A phenylalanine set in a loop, with a lysine-rich stretch beside it, marks this site on the ribonuclease P protein component from Ignavibacteria. A 92-residue minibinder was modelled against it. Everything said here about binding comes from computed structures and outcomes, not from measurement.

Target sequence: MKQFGLSTVEKLKRRNEIKKVISFGTTIFSADKKIKAIYFVEENQEKTAVKITPAVFKKLGCAVWRNRIKRLIRESYRLNKHELILKSTRKKKDLKIIFSPQNINEKTNKHVKLDEILPGMLDVINKIKEKI

Starting binder: SEEKRRFKIAKNIVEALIDNGVSLFKSFEESGERKILKLDIKFEDEDGNKWKILSVRKDGDNFTVKYLLEGVEDTVTFTQKEYKKAIDEMFD

Co-folded model of the target and the binder:
Amino acid sequence: MKQFGLSTVEKLKRRNEIKKVISFGTTIFSADKKIKAIYFVEENQEKTAVKITPAVFKKLGCAVWRNRIKRLIRESYRLNKHELILKSTRKKKDLKIIFSPQNINEKTNKHVKLDEILPGMLDVINKIKEKI
Amino acid sequence: SEEKRRFKIAKNIVEALIDNGVSLFKSFEESGERKILKLDIKFEDEDGNKWKILSVRKDGDNFTVKYLLEGVEDTVTFTQKEYKKAIDEMFD
């Protein structure tokens, strides 16, 4: 299993790349309105990669709360990434994706659980898959 | 200072644009020769003040945003560098 599951290859890490995705990417919202995704697609003849990062506005909660949201987003992605990665490879598309909570903050959702995040994550992952 | 206040206004606006799915550079690239983006984005800041973003005009590397703050119309101009700085300050 040498082409899937590598965490380093799947991470969108550079601040300048994150800002480019925010600046030039396409924004979509989950049907349950709990997840927003911004994605940037490039045609790539040889190399294909799907790189993702969670991004949580500082104003939404304290660092512990924000890190929990980020962890739940990464877990949701790991559970549901396979078909997106396969289609990206088949279509020769590079993807950079930022996932953010929408309509969720520490005051209204202090103890967020995976089941609150997962449906929205699945929905935006499927929407991105349909667009590529 | 006046520059600090200007940047705080710019940051509030940039945050609301991103939160509402507006990617400024993409919007102006996809519009071809478009120099103005008409908007209708309402939000509240942390102090409860009510904002409404009306338009963004692109002039070279600058963006000029027309907005209402508590019903009073005003404008703010920020650079691409300041837009990127605002993004850096929004996230870890």
């Amino acid at each position: 299993m040498k082409q899937f599951g590598l965490s380093t290859v799947e991470k969108l890490k550079r601040r300048n790349e994150i800002k480019k995705v925010i600046s030039f990417g396409t924004t979509i919202f989950s049907a349950d309105k709990k997840i927003k995704a911004i994605y940037f697609v490039e045609e790539n003849q040889e190399k294909t990669a799907v790189k993702i990062t969670p991004a949580v506005f500082k104003k939404l909660g304290c660092a512990v709360w924000r890190n929990r949201i980020k962890r739940l987003i990464r877990e949701s992605y790991r559970l549901n990434k396979h078909e997106l990665i396969l289609k990206s490879t088949r279509k020769k598309k590079d993807l950079k994706i930022i996932f953010s909570p929408q309509n969720i903050n520490e005051k209204t959702n202090k103890h967020v659980k995976l089941d609150e995040i997962l449906p929205g994550m699945l929905d935006v992952i499927n929407k991105i898959k349909e667009k590529i | 200072s006046e520059e600090k206040r200007r940047f705080k206004i710019a940051k509030n606006i940039v945050e609301a644009l991103i939160d509402n799915g507006v990617s400024l550079f993409k919007s102006f690239e996809e519009s071809g020769e478009r120099k103005i983006l008409k908007l209708d984005i309402k939000f509240e800041d942390e102090d409860g003040n009510k904002w409404k973003i009306l338009s963004v005009r692109k002039d070279g590397d600058n963006f000029t945003v027309k907005y209402l703050l508590e019903g009073v119309e005003d404008t703010v101009t920020f650079t691409q560098k300041e837009y990127k700085k605002a993004i850096d300050e929004m996230f870890d």

Each step made swaps in the binder and was compared with the reference, the best design up to that point. Swaps were carried forward only when the variant became the reference.

## Step 1: Positions 90 and 91

Met90 went to Ala and Phe91 to Tyr. Met90 had rested on target Phe57 and made a backbone hydrogen bond with target Lys58, while Phe91 lay against target Ala55, Val56 and Phe57. Predicted affinity was higher, and the variant became the reference. Ala90 kept both contacts, and Tyr91 additionally reached target Ile22. The ring may have covered more nonpolar surface, though neither swap was tested alone.

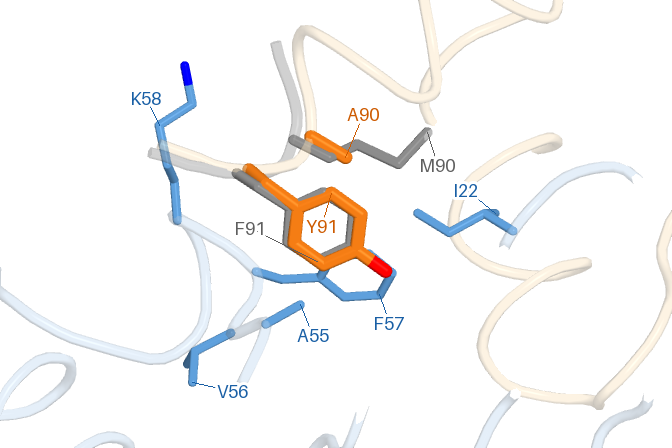
Phe91 to Tyr and Met90 to Ala beside target Ile22, Phe57 and Lys58, with old side chains gray, new ones orange and target residues blue. These views use one predicted model apiece and draw its polar contacts as dashes; only those that persist from model to model count as bonds in the text.

## Step 2: Positions 84 and 91

Lys84, which grazed target Lys19, became Pro, and Tyr91, on the target's Ile22 and Phe57 patch, became Asp. The variant was far less likely to bind, by the model. It could not be placed reliably. Proline may have disturbed the binder's third helix, and a carboxylate probably suited the nonpolar patch poorly.

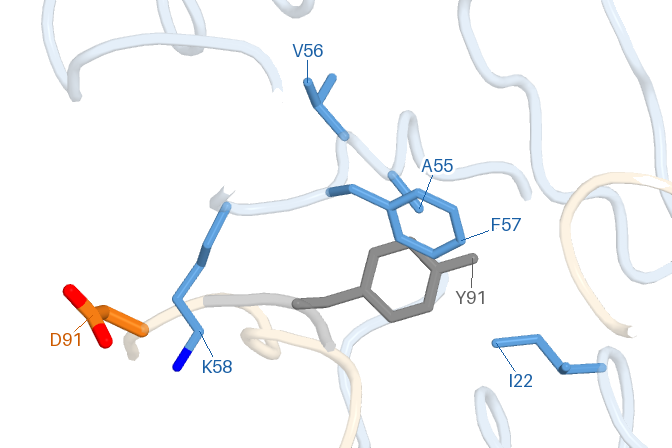
Tyr91 to Asp, laid onto the earlier pose, near target Ile22, Val56 and Phe57.

## Step 3: Positions 18 and 87

The swaps were Ile18 to Trp and Ile87 to Tyr. Both isoleucines had touched target Ile22, and the first also met target Phe57 and Lys36. Predicted affinity fell sharply. Tyr87 lay against the target's Ile18 and Ile22, but Trp18 made only glancing contact, and binder Tyr91 lost target Ile22. Two large rings may have crowded this patch.

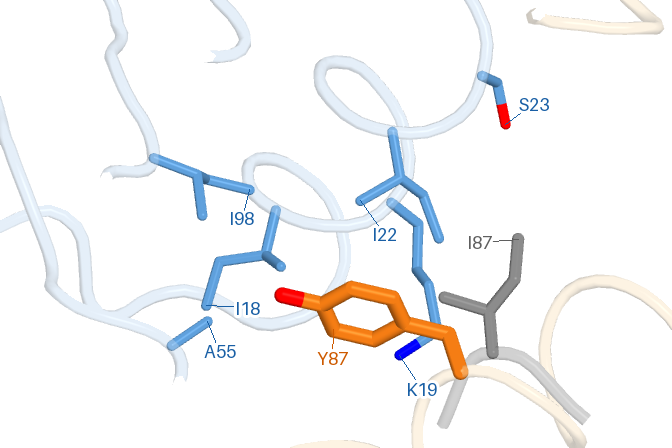
Ile87 to Tyr near target Ile18, Lys19 and Ile22.

## Step 4: Positions 15 and 91

Glu15 to Arg accompanied Tyr91 to Ile. Glu15 had formed a salt bridge with target Lys59, and Tyr91 had covered target Ile22 and Ala55 through Phe57. By the score, the result was far inferior. Arg15 only brushed target Phe57, and Ile91 moved to the target helix spanning Arg15 to Ile22. Reversing the charge beside a lysine and removing the ring were both plausible costs.

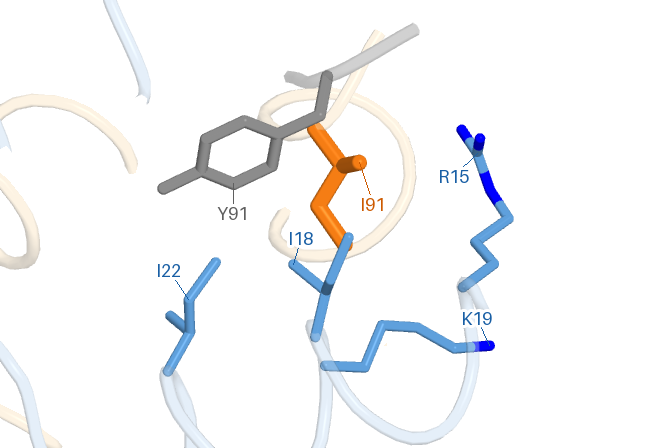
Tyr91 to Ile, with the old binder laid onto the new pose, near target Arg15, Ile18, Lys19 and Ile22.

## Step 5: Positions 23 and 84

Ser23 became Ala and Lys84 became His. The serine had hydrogen-bonded to the backbone of the target's own Ser23, and the lysine had skimmed target Lys19. This variant was more likely to bind, by the model, and became the reference. Ala23 met target Phe24, His84 settled against target Lys19, and binder residues 25 and 26 gained backbone bonds to target Ser23. A closer backbone fit or reduced charge repulsion could have been responsible.

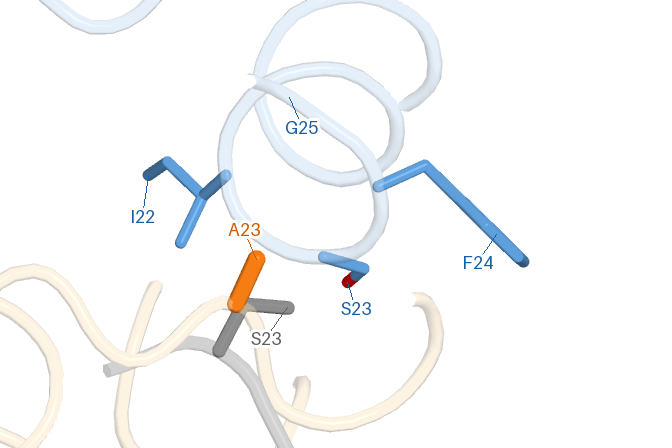
Ser23 to Ala beside target Ile22, Ser23, Phe24 and Gly25.

## Step 6: Positions 23 and 90

Ala23 to Trp and Ala90 to Phe replaced methyl groups that had touched target Phe24 and Phe57, respectively. Predicted affinity was much lower. No dependable pose emerged, perhaps because there was too little room for rings where the backbones approached closely.

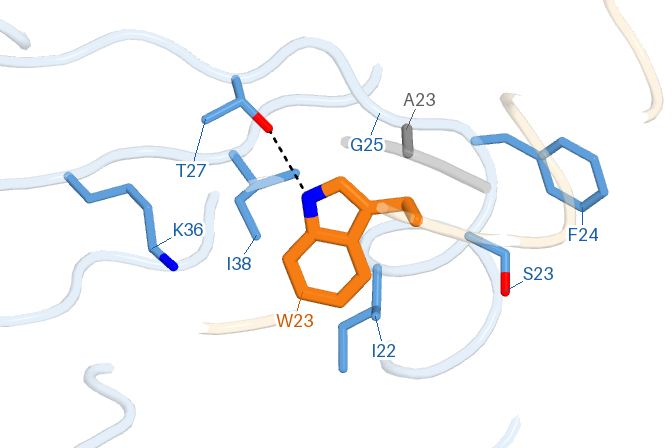
Ala23 to Trp near target Ile22, Phe24, Lys36 and Ile38.

## Step 7: Positions 84 and 90

His84, against target Lys19, and Ala90, against target Phe57, each became Tyr. The pair proved far inferior by the score. Both tyrosines kept the old contacts, but binder Ile18 lost target Phe57 and binder Ala23 lost target Phe24. The added bulk may have displaced other parts of the interface.

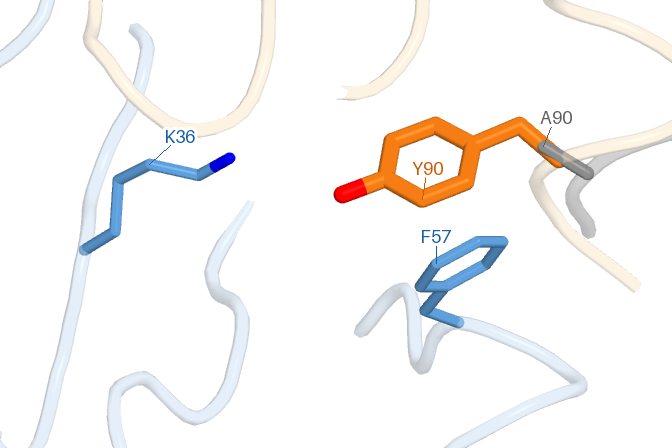
Ala90 to Tyr beside target Lys36 and Phe57.

## Step 8: Positions 21 and 83

Gly21 went to Thr and Tyr83 to Met. The glycine had lain just within reach of target Thr27 and Phe29, and the tyrosine of target Ile22 and Ser23. The model made binding far less likely. Thr21 touched its neighbours more fully and Met83 remained marginal, while contacts with target Phe24 and Gln102 were lost elsewhere. The binder's loop may have needed glycine's conformational freedom.

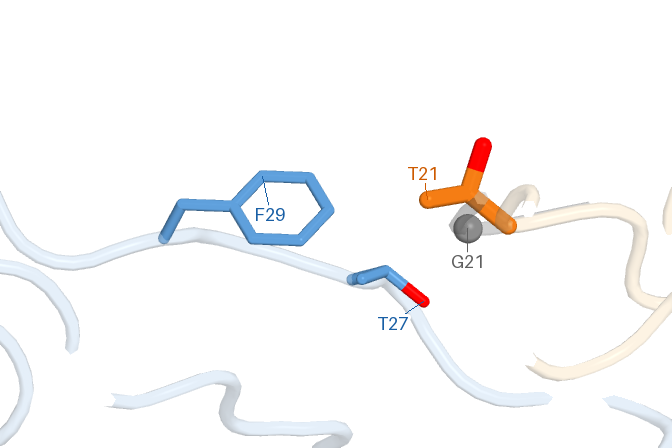
Gly21 to Thr beside target Thr27 and Phe29.

## Step 9: Positions 25 and 92

Phe25 to Tyr came with Asp92 to Ala. Phe25 had leaned on target Ser23 and Phe24, and Asp92 had formed salt bridges with target Arg66 and Lys70. Predicted affinity was essentially unchanged, and the reference stayed. Tyr25 kept the same contacts, while Ala92 lost both bridges. Charge pairs at a chain end, probably exposed to water, may have contributed little.

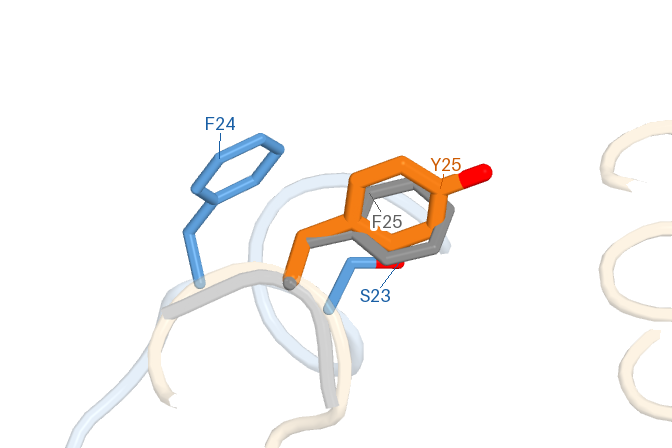
Phe25 to Tyr beside target Ser23 and Phe24.

## Step 10: Positions 87 and 91

Ile87 became Gly and Tyr91 became Arg. Both had touched target Ile22, with Ile87 also on target Lys19 and Tyr91 on the target's Phe57 loop. The variant was far inferior by the score. Its placement was uncertain, plausibly because much nonpolar surface had gone and a positive charge now faced a basic site.

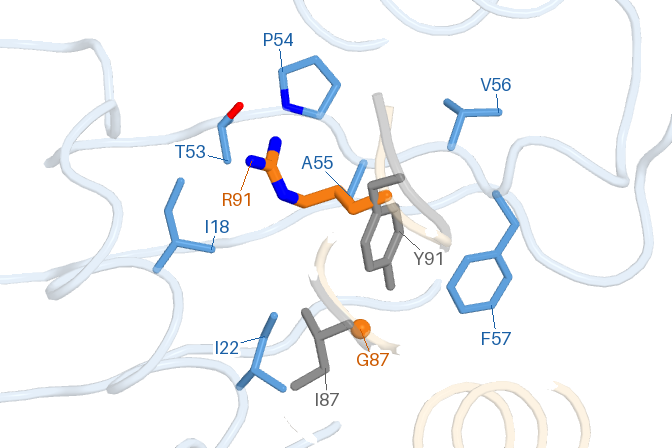
Tyr91 to Arg and Ile87 to Gly near target Ile18, Ile22 and Phe57.

## Step 11: Positions 26 and 29

The swaps were Lys26 to His and Glu29 to Asp. Both old residues had touched target Phe24, and Lys26 had hydrogen-bonded to target Thr26. Predicted affinity was lower. His26 kept the Phe24 contact but lost that bond, and Asp29 made no lasting contact. The shorter side chains probably lacked the reach.

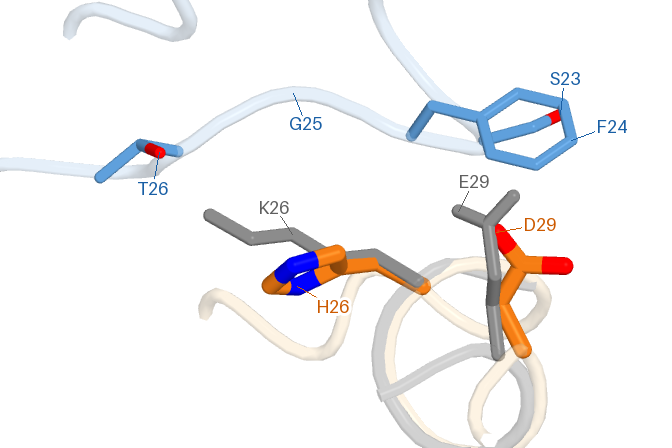
Lys26 to His and Glu29 to Asp beside target Phe24 and Thr26.

## Step 12: Positions 19 and 23

Asp19 went to Trp and Ala23 to Tyr. Asp19 had paired with target Lys36 and touched target Phe57 and Gln102, while Ala23 met target Phe24. Binding became far less likely, by the model. Trp19 reached target Leu60 and Asn103, and Tyr23 reached target Ile22, Thr27, Lys36 and Ile38. However, the salt bridge vanished and binder Ile18 left target Ile22, suggesting that new contacts had displaced more useful ones.

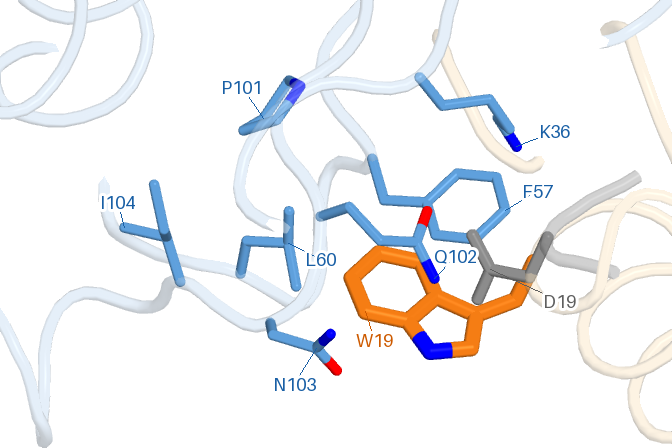
Asp19 to Trp near target Lys36, Phe57, Leu60 and Gln102.

## Step 13: Positions 20 and 87

Asn20, at the edge of target Phe29, became Gln, and Ile87, against target Lys19 and Ile22, became Met. The score rated the variant inferior. Gln20 stayed peripheral and Met87 kept both partners, but binder Asp19 lost its bridge to target Lys36. The local contacts did not explain the decline.

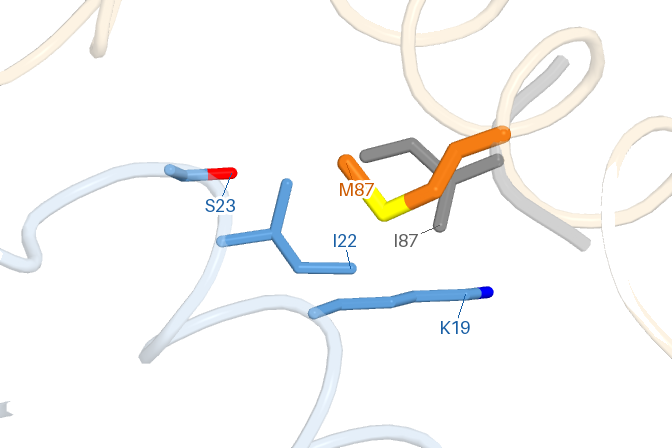
Ile87 to Met beside target Lys19, Ile22 and Ser23.

## Step 14: Positions 25 and 31

Phe25 to Gly was paired with Ser31 to Ile. Phe25 had rested on target Ser23 and Phe24 and made a backbone bond to the former, whereas Ser31 had no regular partner. The variant was superior by the score and became the reference. Gly25 kept the backbone bond, binder Ala23 gained target Ser23, and Ile31 stayed off the interface. Removing the ring may have allowed a closer approach, or Ile31 may have acted through the binder's fold.

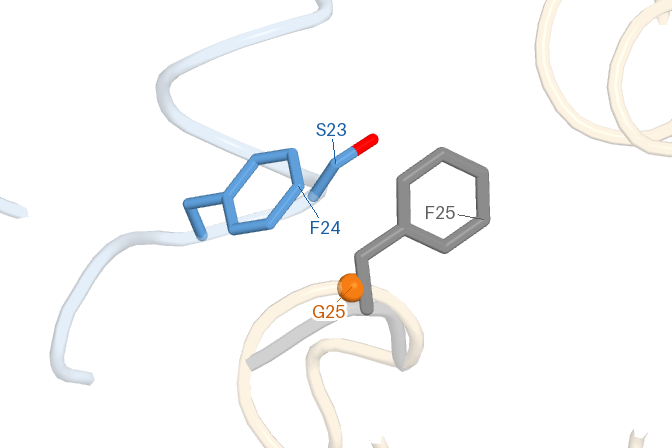
Phe25 to Gly beside target Ser23 and Phe24.

## Step 15: Positions 18 and 23

Ile18 became Trp and Ala23 became Asn. Ile18 had spanned target Ile22 and Phe57, and Ala23 had touched target Ser23 and Phe24. Predicted affinity dropped steeply. Trp18 added target Ile38 and Asn23 bonded to the target backbone, but binder Gly25 lost its backbone bond and binder Asp19 its salt bridge. The larger residues probably shifted the fit.

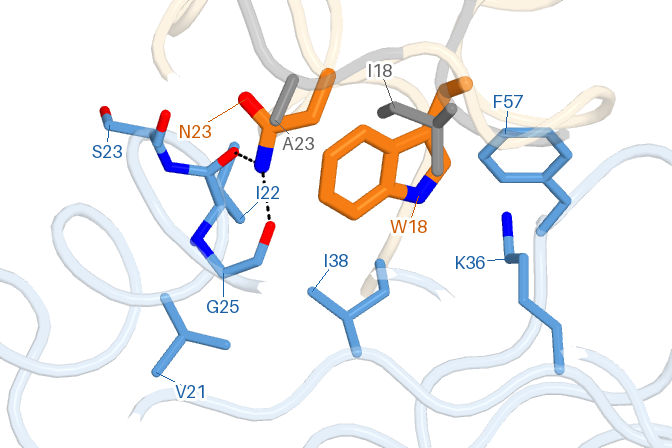
Ile18 to Trp and Ala23 to Asn near target Ile22, Gly25, Ile38 and Phe57.

## Step 16: Positions 83 and 91

Tyr83, against target Ser23, went to Glu, and Tyr91, on target Ile22 and the Phe57 loop, went to Arg. By the model, this design was less likely to bind. Glu83 hardly reached its partner, and Arg91 lay only against target Ile18. Leaving the nonpolar patch uncovered was a likely cost.

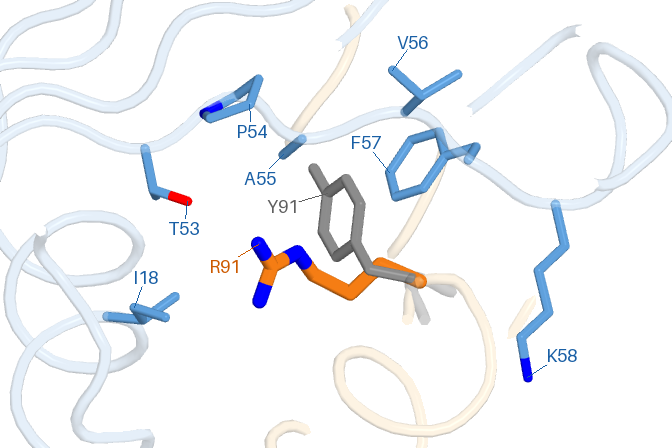
Tyr91 to Arg near target Ile18, Ala55 and Phe57.

## Step 17: Positions 21 and 91

Gly21 to Ser joined Tyr91 to Leu. Gly21 had skirted target Thr27 and Phe29, while Tyr91 covered target Ile22 and Ala55 through Phe57. The outcome was far inferior by the score. Ser21 touched target Thr27, and Leu91 kept only target Ala55 and Phe57. Leucine may have been too small, or the loop may again have missed its glycine.

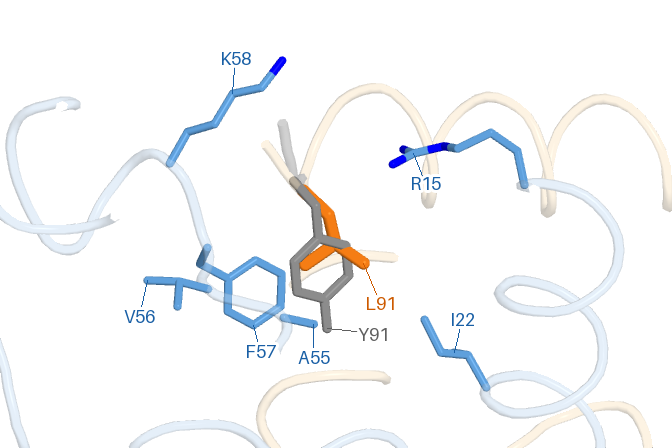
Tyr91 to Leu near target Ile22, Ala55, Val56 and Phe57.

## Step 18: Positions 23 and 84

Ala23, touching target Ser23 and Phe24, became Gly, and His84, touching target Lys19, became Phe. The likelihood of binding stayed about level, by the model, and the reference was retained. Gly23 made only faint contact, while Phe84 kept target Lys19. Apparently smallness sufficed at 23 and another ring could serve at 84.

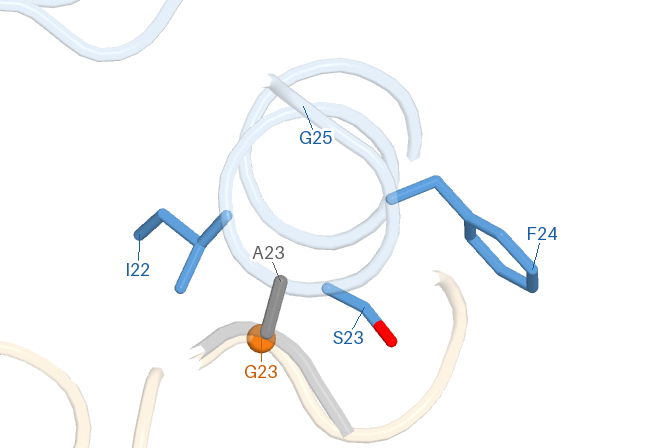
Ala23 to Gly beside target Ile22, Ser23 and Phe24.

## Step 19: Positions 18 and 24

Ile18 went to Val and Leu24 to Tyr. Ile18 had bridged target Ile22 and Phe57, and Leu24 had only brushed target Ser23. Predicted affinity was far lower. Val18 lost target Phe57, Tyr24 gained nothing, and binder Ala23 and Glu29 left target Phe24. Valine was perhaps too short, and tyrosine may have disturbed the binder's second helix.

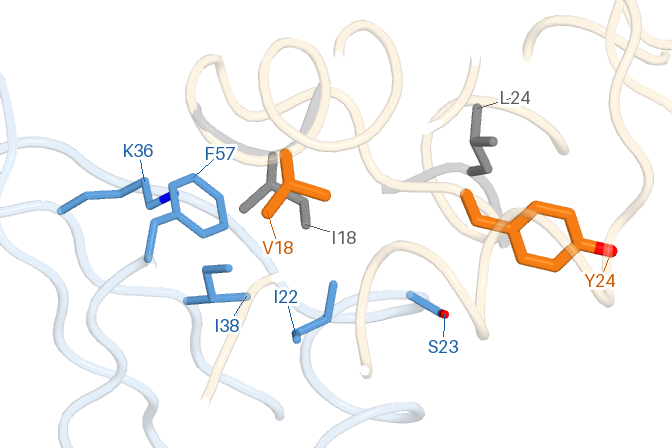
Ile18 to Val and Leu24 to Tyr near target Ile22, Ser23 and Phe57.

## What the target wanted

The best design came from step 14 and carried Ser23 to Ala, Phe25 to Gly, Ser31 to Ile, Lys84 to His, Met90 to Ala and Phe91 to Tyr. It was far superior to the start by the score, with a confidently predicted interface.

Final binder: SEEKRRFKIAKNIVEALIDNGVALGKSFEEIGERKILKLDIKFEDEDGNKWKILSVRKDGDNFTVKYLLEGVEDTVTFTQKEYHKAIDEAYD

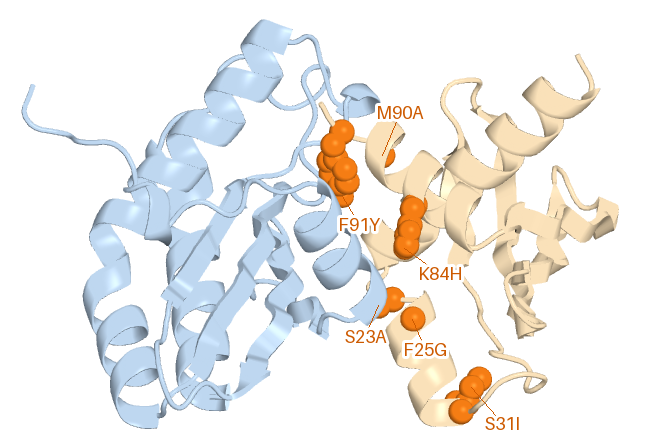
The final complex, with the target pale blue, the binder pale orange and side chains that differ from the start as orange spheres.

Because swaps came in pairs, preferences at single positions remained inferences. The predictions favored covering target Ile22 and Phe57 with isoleucines at binder positions 18 and 87 and an aromatic ring at 91. They favored small residues at 21, 23 and 90, and backbone hydrogen bonds to target Ser23 and Lys58, with no ring needed at 25.

Around this core, the favored design set binder Glu15, Asp19 and Asp88 against the target's basic residues, His84 against target Lys19, and the long Lys26 and Glu29 against target Phe24. The salt bridges of binder Asp92 appeared dispensable. The predictions argued against charged or aliphatic replacements at 91, a positive charge at 15, and bulky rings at 18, 19, 23 or 90, even where those rings added contacts.